# A minibinder for a Rhizoctonia solani chitin-binding domain protein

The target was a chitin-binding type-3 domain-containing protein from Rhizoctonia solani.

Target sequence: MSSISEWRSDVPYTAGSVVTYQGRKWTAKQWNQNEAPGGASGAWTSSQASALSEWSSTTPYTAGSVVSYNHHKWTAKEWNQNQVPGGPSGVWTDNGAH

Starting binder: DEEEKEELRAAMRAAMAEMLPSMSIREVVAAMKNYARQGILEEMRGVLRDFIRRNREELLSIARAELAKSGDPNLRKALRFIRAQ

In silico complex, binder last:
């Protein structure tokens, strides 16, 4: 569940602001107002390409977390930390090639 | 090597410390089970001890219920650990 607000043309945004727009997350590159995400100005970077992080051995993951690893997407079955996807613990469900 | 292993443990403890305030009791029981599976539960003591002391009764209740359902020996280890804090 996301707490991120939908983009609005009348709201000024600072660098690093995150919004949703047309079903995607976008991060502002710089201060802007009335610059639509995905528009010609390029004021926003799409977060969709970076929405799925590579698995990290130090990151704790809650049940339902989704990561990339070895060119597959994986979903955590339960809370875990330092459990490599595909490893013997079996705490990650393989969602297939990504 | 030993230095790389300690760096990993320190990073794991730091990351857990940041997450812990937002975790439910059930999630902390699952975390202790996960650490027990890895054989590192004692190495996580410094991060977990205050939370366990504040929430001992609820942690014991949930860990006992989960152990009764699954019989997972790592939950038995987690129970011993909770009692010792």
């Amino acid at each position: 569940m996301s707490s991120i607000s939908e983009w609005r043309s009348d709201v000024p945004y600072t660098a690093g602001s995150v919004v949703t727009y047309q079903g995607r997350k976008w991060t502002a590159k710089q201060w802007n107002q009335n610059e639509a995400p995905g528009g010609a100005s390029g004021a926003w970077t799409s977060s969709q390409a970076s929405a799925l992080s590579e698995w990290s051995s130090t990151t704790p993951y809650t049940a339902g977390s989704v990561v990339s690893y070895n060119h597959h997407k994986w979903t955590a079955k339960e809370w875990n930390q330092n459990q490599v996807p595909g490893g013997p613990s079996g705490v990650w469900t393989d969602n297939g090639a990504h | 090597d030993e230095e790389e292993k300690e760096e990993l443990r320190a990073a794991m403890r730091a990351a857990m410390a940041e997450m812990l305030p937002s975790m439910s009791i059930r999630e902390v029981v699952a975390a202790m089970k996960n650490y027990a599976r890895q054989g590192i539960l004692e190495e996580m003591r410094g991060v977990l001890r205050d939370f366990i002391r504040r929430n001992r009764e609820e942690l014991l209740s949930i860990a006992r219920a989960e152990l009764a359902k699954s019989g997972d020996p790592n939950l038995r280890k987690a129970l011993r650990f909770i009692r010792a804090q």

All structures were predicted, and each effect on binding came from comparing computed interfaces rather than from measurement.

## Helix 2 and the target's E78–Q81 stretch

Round 1 tested Y35H+R37E. In binder helix 2, Y35 packed against target W79 and Q81 and hydrogen-bonded to Q81, while R37 formed a salt bridge with target E78. The pair was predicted to impair binding relative to the starting design. The variant could not be placed reliably on the target. A glutamate facing E78 may have turned attraction into repulsion, and histidine offers less packing surface than tyrosine, but the two effects were not separated.

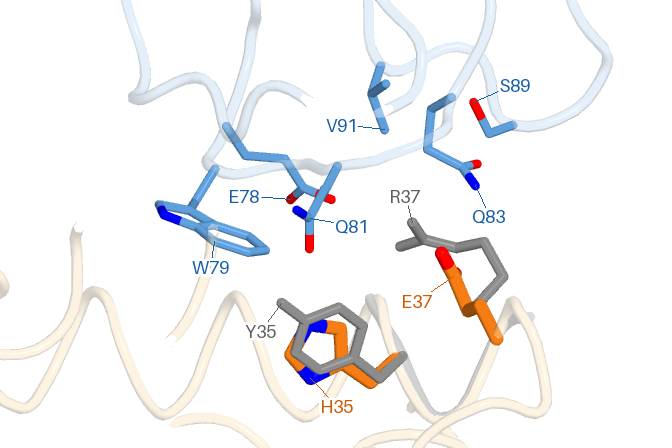
R37E and Y35H near target E78, W79 and Q81, with old side chains gray, new ones orange and target residues blue. Dashes in these pictures mark polar contacts in a single prediction; a bond that most other predictions lack is treated as absent in the text.

Round 2 tested A65E, at a helix 3 position with no steady target contact. Predicted binding by this variant trailed that of the starting design. Its placement was uncertain, and the contacts offered no explanation.

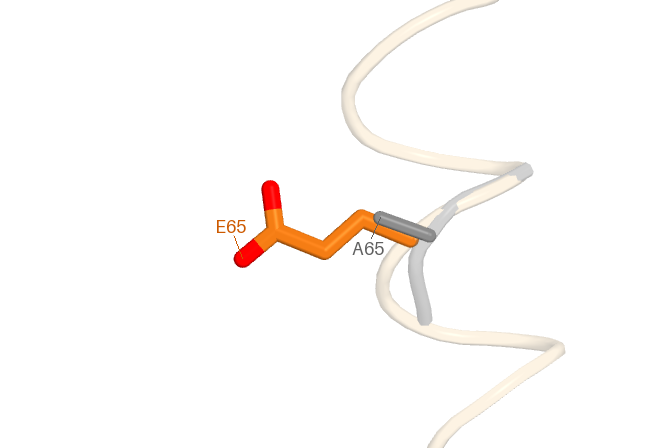
A65E, with no target residue close enough to be drawn.

Round 3 combined L8K+E27V+Y35G. L8, in helix 1, lay against target S57; E27, in helix 2, grazed target T62 and W79; and Y35 met target W79 and Q81. The binder bearing all three was predicted to stick less well than the starting design. No dependable complex emerged. Glycine removes the whole aromatic side chain and tends to loosen helices, making Y35G a plausible but unproven cause.

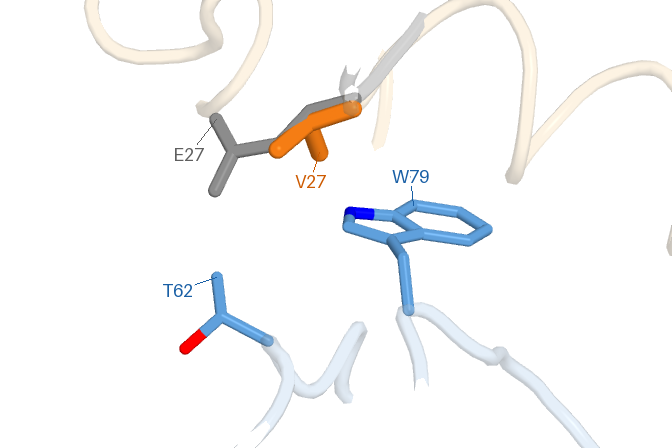
E27V beside target T62 and W79.

Round 4 made Y35F alone, keeping the ring that sat on target W79 and Q81 while removing its hydroxyl. Modelled binding deteriorated, and the starting design stayed in place. The binding geometry was again unresolved. The hydroxyl therefore seemed to matter, most likely through the hydrogen bond to Q81.

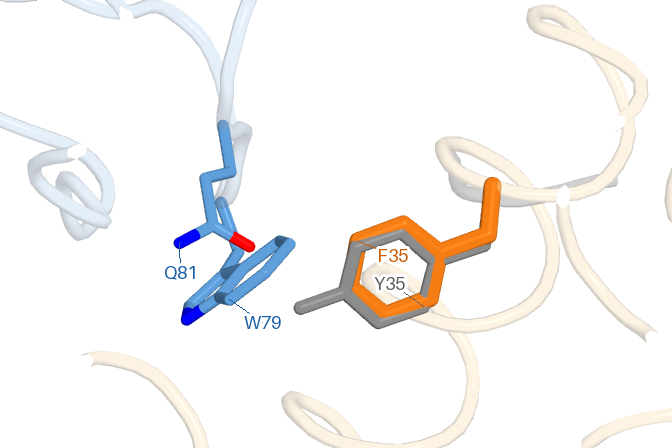
Y35F beside target W79 and Q81.

## Helix 1 and the rim of target W79

Round 5 tested A15K+M44F. A15, in helix 1, rested on target P60, and M44, in helix 3, only brushed target Q81. The pair was predicted to improve binding, and the variant became the best design so far. K15 packed against both T58 and P60, F44 remained marginal at Q81, and binder E27 now settled against target W79. Lysine's long hydrocarbon stem plausibly covered surface that alanine could not reach, although F44 may also have helped.

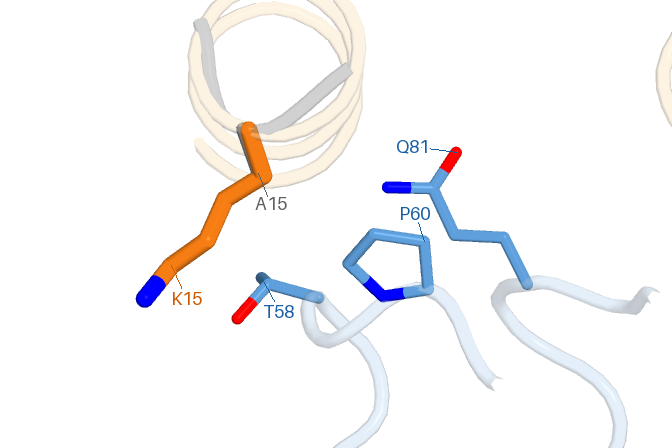
A15K near target T58, P60 and Q81.

Round 6 combined M12L+K15L+E27D. M12 packed on target Q81 and N82, with a backbone hydrogen bond to Q81; K15 lay on target T58 and P60, and E27 on target W79. Predicted binding by the variant fell far behind that of the best design so far. No reliable arrangement was found. Branched leucines may have fitted poorly where flexible chains had been, but the shortening at position 27 was another candidate.

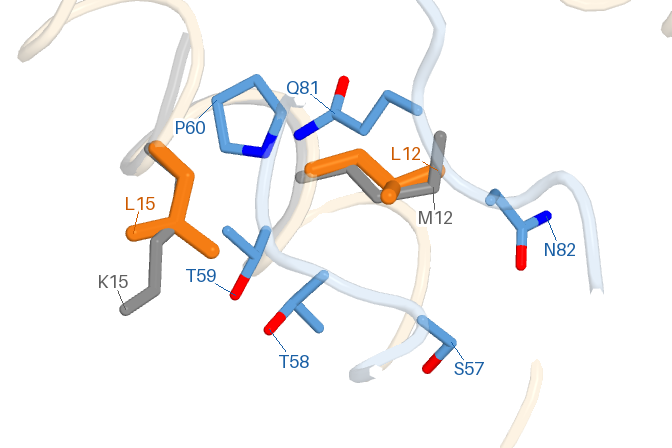
M12L and K15L near target T58, P60, Q81 and N82.

Round 7 isolated E27D, shortening the side chain on target W79 by one methylene. This binder was predicted to hold the target far more weakly than the best design so far. Its position on the target was uncertain. Since the charge was unchanged, the loss suggested a need for glutamate's reach or its greater helix preference. E27D alone could thus have accounted for round 6.

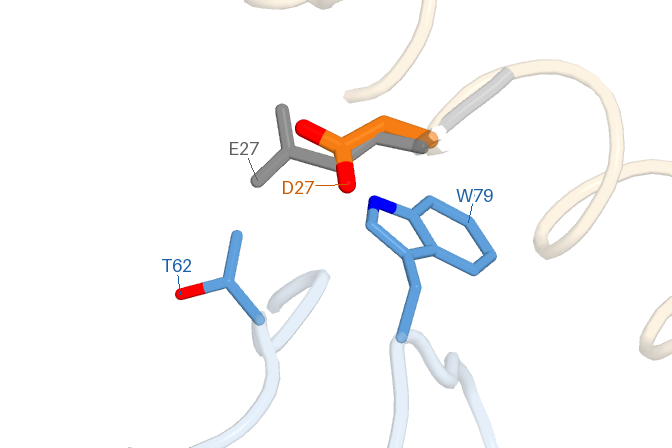
E27D beside target T62 and W79.

Round 8 tested A11E+M16V+F51Y. In helix 1, A11 touched target T58 and M16 touched target W79, while F51 in helix 3 had no regular contact. Computed binding improved, and all three substitutions were carried forward. E11 both packed on T58 and hydrogen-bonded to it, V16 stayed on W79, and Y51 remained off the interface. Binder L8 also moved from target S57 to T58, M12 gained packing on T58, and K15 gained a hydrogen bond to it. Helix 1 had gathered around this threonine, whose hydroxyl and methyl suit polar and nonpolar partners alike. That likely explained the gain, though no one substitution could be credited.

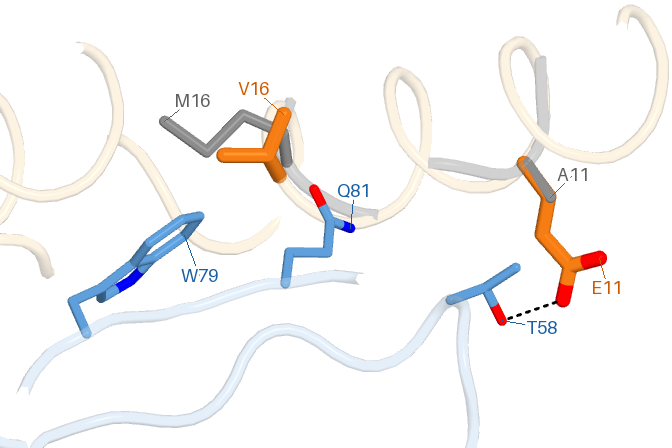
M16V and A11E near target T58, W79 and Q81.

## The target's Q81–Q83 loop and binder helix 2

Round 9 made Q38N. Q38, in helix 2, hydrogen-bonded to the target's Q81 backbone and to N82, and packed on Q83. The substitution was predicted to strengthen binding, and it joined the best design so far. N38 hydrogen-bonded to the N82 backbone and to Q83, while binder N34 gained packing on Q81. The shorter amide apparently matched the spacing of this polar loop better.

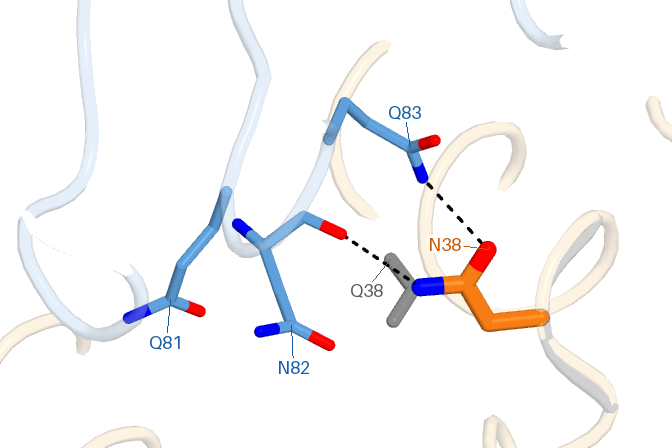
Q38N beside target Q81, N82 and Q83.

Round 10 combined A30L+A65E+R80E. A30, in helix 2, skimmed target W79; A65 and R80, in helices 3 and 4, had no lasting target contact. The variant's predicted binding lagged behind that of the best design so far. L30 only grazed E78 and W79, and neither new glutamate engaged the target. The contacts did not explain the decline, though A65E had also been unfavorable alone.

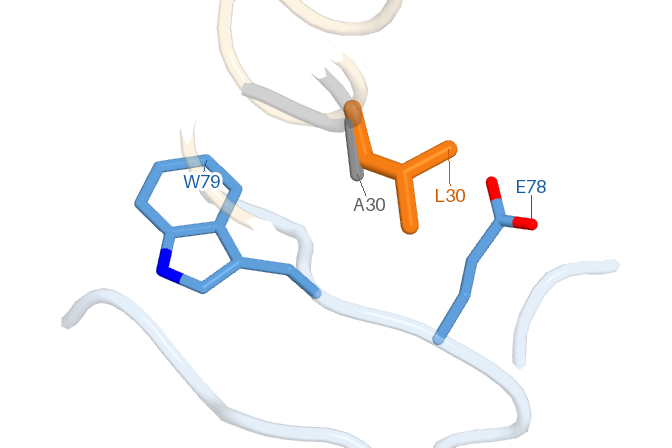
A30L near target E78 and W79.

Round 11 tested S22Y+E27T+Y35Q. S22, at the end of helix 1, had no steady partner on the target. E27 packed on target W79, as did Y35, which also packed on and hydrogen-bonded to Q81. The binder carrying this set was expected to stick far less well than the best design so far. It had no trustworthy placement. Glutamine can hydrogen-bond but lacks a ring, and threonine is shorter than glutamate, so either could have weakened the cover over W79.

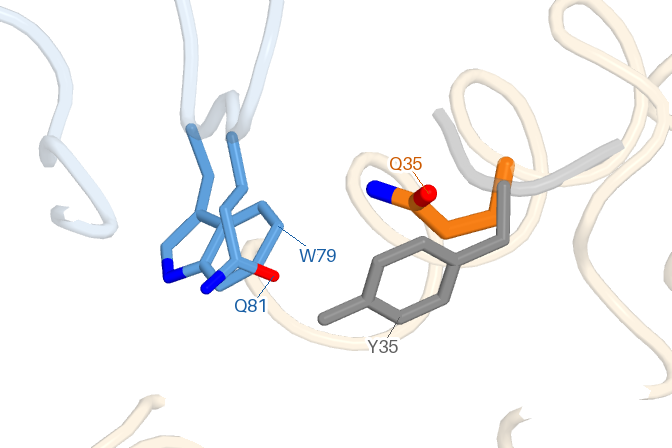
Y35Q beside target W79 and Q81.

Round 12 returned to E27D, where glutamate lay against target W79, now with the substitutions of rounds 8 and 9 present. Modelled binding declined against the best design so far, less steeply than in round 7. D27 still packed on W79, and binder M19 gained contact with target T62. Because the contact survived, the cost may have lain in its fit or in aspartate's poorer helix preference.

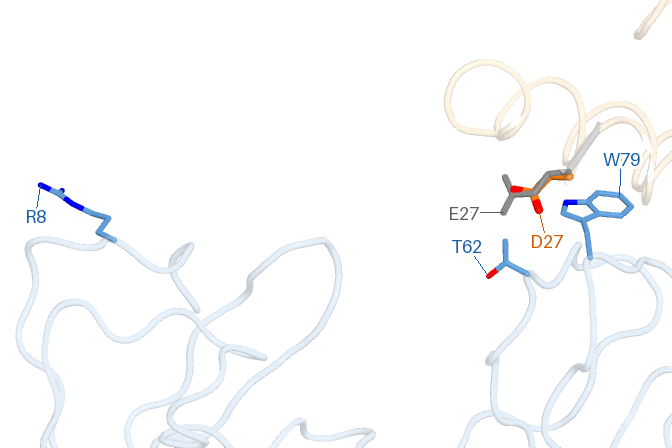
E27D near the target's R8, T62 and W79.

Round 13 made N38H, replacing the amide that hydrogen-bonded to the target's N82 backbone and Q83. The substitution was predicted to weaken binding greatly compared with the best design so far. The complex could not be modelled with confidence. Histidine can form hydrogen bonds, but its bulkier, rigid ring may not have presented them where this loop needed them.

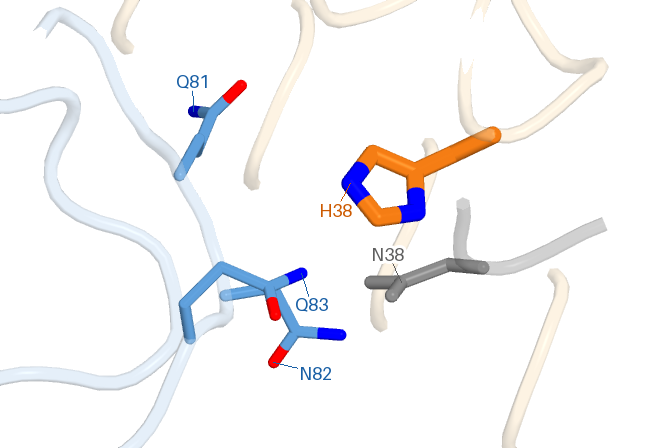
N38H beside target Q81, N82 and Q83.

## Contacts around target T58, W79 and N80

Round 14 tested K15N. K15 hydrogen-bonded to target T58 and packed on T58 and P60. Predicted binding by the K15N variant trailed that of the best design so far by a wide margin. No convincing bound structure was obtained. Asparagine is short, polar and less suited to helices, so it likely could not supply lysine's combination of a packing stem and a far-reaching donor.

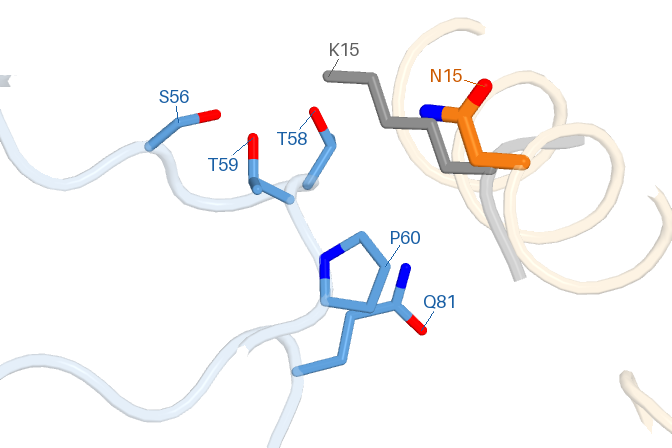
K15N near target T58, T59 and P60.

Round 15 paired A14K+A30L. A14, in helix 1, made no consistent target contact, and A30 lightly touched target W79. The binder bearing both was predicted to stick worse than the best design so far. K14 found no partner, L30 again just brushed E78 and W79, and binder E11 lost its hydrogen bond to target T58. K14, one helical turn away, may have drawn E11 from the target, although A30L was also present in the decline of round 10.

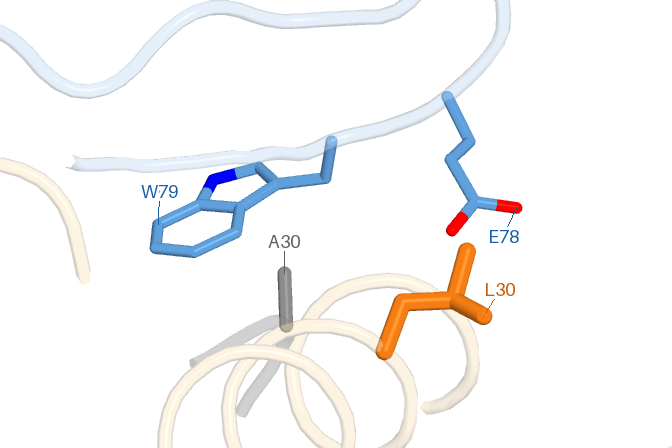
A30L near target E78 and W79.

Round 16 tested E18R+A31I. E18, in helix 1, had no stable target contact, whereas A31, in helix 2, sat against target W79. Computed binding dropped sharply versus the best design so far. The variant's placement was unreliable. Isoleucine may have crowded a space where the tryptophan left room only for a methyl, but the charge reversal at position 18 was not tested separately.

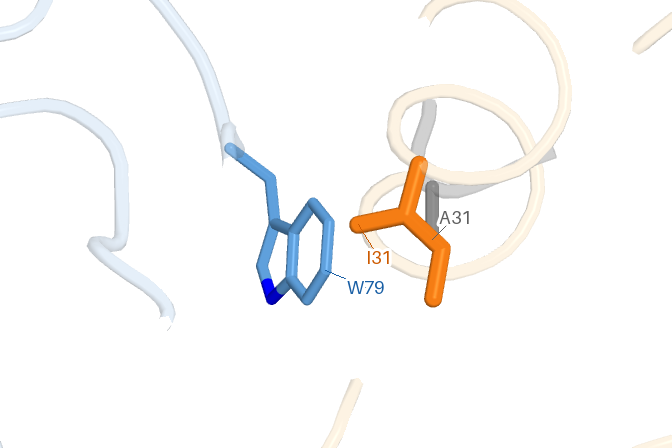
A31I beside target W79.

Round 17 combined L8K+E27D. L8 packed on target T58 and E27 on target W79. The pair was predicted to leave binding much weaker than that of the best design so far. K8 hydrogen-bonded to target N82 instead of packing on T58, D27 stayed on W79, and binder N34 gained packing on target Q83. The drop exceeded that of E27D alone in round 12, suggesting that the new hydrogen bond did not repay the loss of leucine's packing.

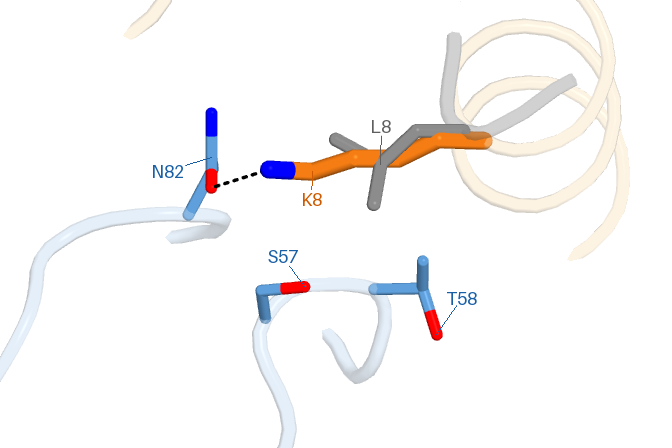
L8K near target S57, T58 and N82.

Round 18 tested N34Q+R37Y in helix 2. N34 packed on target W79, N80 and Q81 and hydrogen-bonded to the Q81 backbone and Q83. R37 formed its salt bridge with target E78 and leaned on S89. The variant's predicted binding fell well short of that of the best design so far. Q34 packed only on N80 and Q83, without the hydrogen bonds; Y37 merely grazed P88 and S89; and binder Y35 lost its packing on Q81. The longer amide was probably out of register with the loop, and tyrosine could not replace arginine's charge, though their separate costs were unknown.

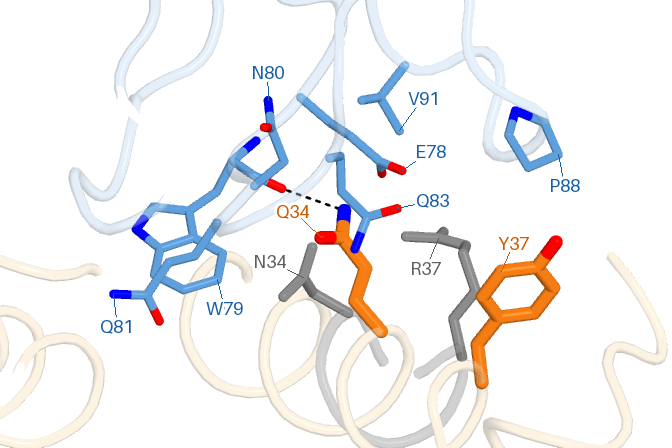
N34Q and R37Y near target E78, W79, N80, Q81 and Q83.

## What this target wants from a binder

The overall best design came from round 9 and carried A11E+A15K+M16V+Q38N+M44F+F51Y. Its modelled interface was confident, and its predicted binding far surpassed that of the starting design.

Final binder: DEEEKEELRAEMRAKVAEMLPSMSIREVVAAMKNYARNGILEEFRGVLRDYIRRNREELLSIARAELAKSGDPNLRKALRFIRAQ

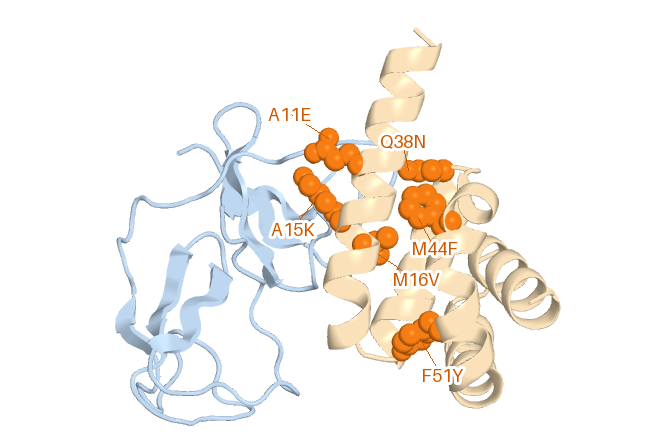
The final complex, with the target pale blue, the binder pale orange and side chains that differ from the start as orange spheres.

The predictions favored enclosing target W79 with binder V16, M19, M23, E27, A31, N34 and Y35. Position 35 did best as tyrosine, with both ring and hydroxyl, and position 27 as glutamate rather than aspartate. Alanine appeared preferable at 30 and 31, although larger residues there were tried only in combinations.

Around target T58 and P60, the models favored nonpolar packing from binder L8, M12 and M19, together with long side chains that could both pack and hydrogen-bond, E11 and K15. Along the target's E78–Q83 stretch, they favored short amides at binder positions 34 and 38, and positive K33 and R37 facing E78. The contributions of F44 and Y51 remained unresolved.

On these predictions, the things to avoid were shortening binder residue 15 or 27, removing the Y35 hydroxyl, and putting a bulkier side chain at 38. Lengthening the amide at 34, giving up the charge at 37 and trading L8's packing for a lysine also looked unfavorable, though each was tried only alongside other substitutions. Substitutions that added bulk or charge at the margins without gaining a firm contact generally accompanied weaker predicted binding.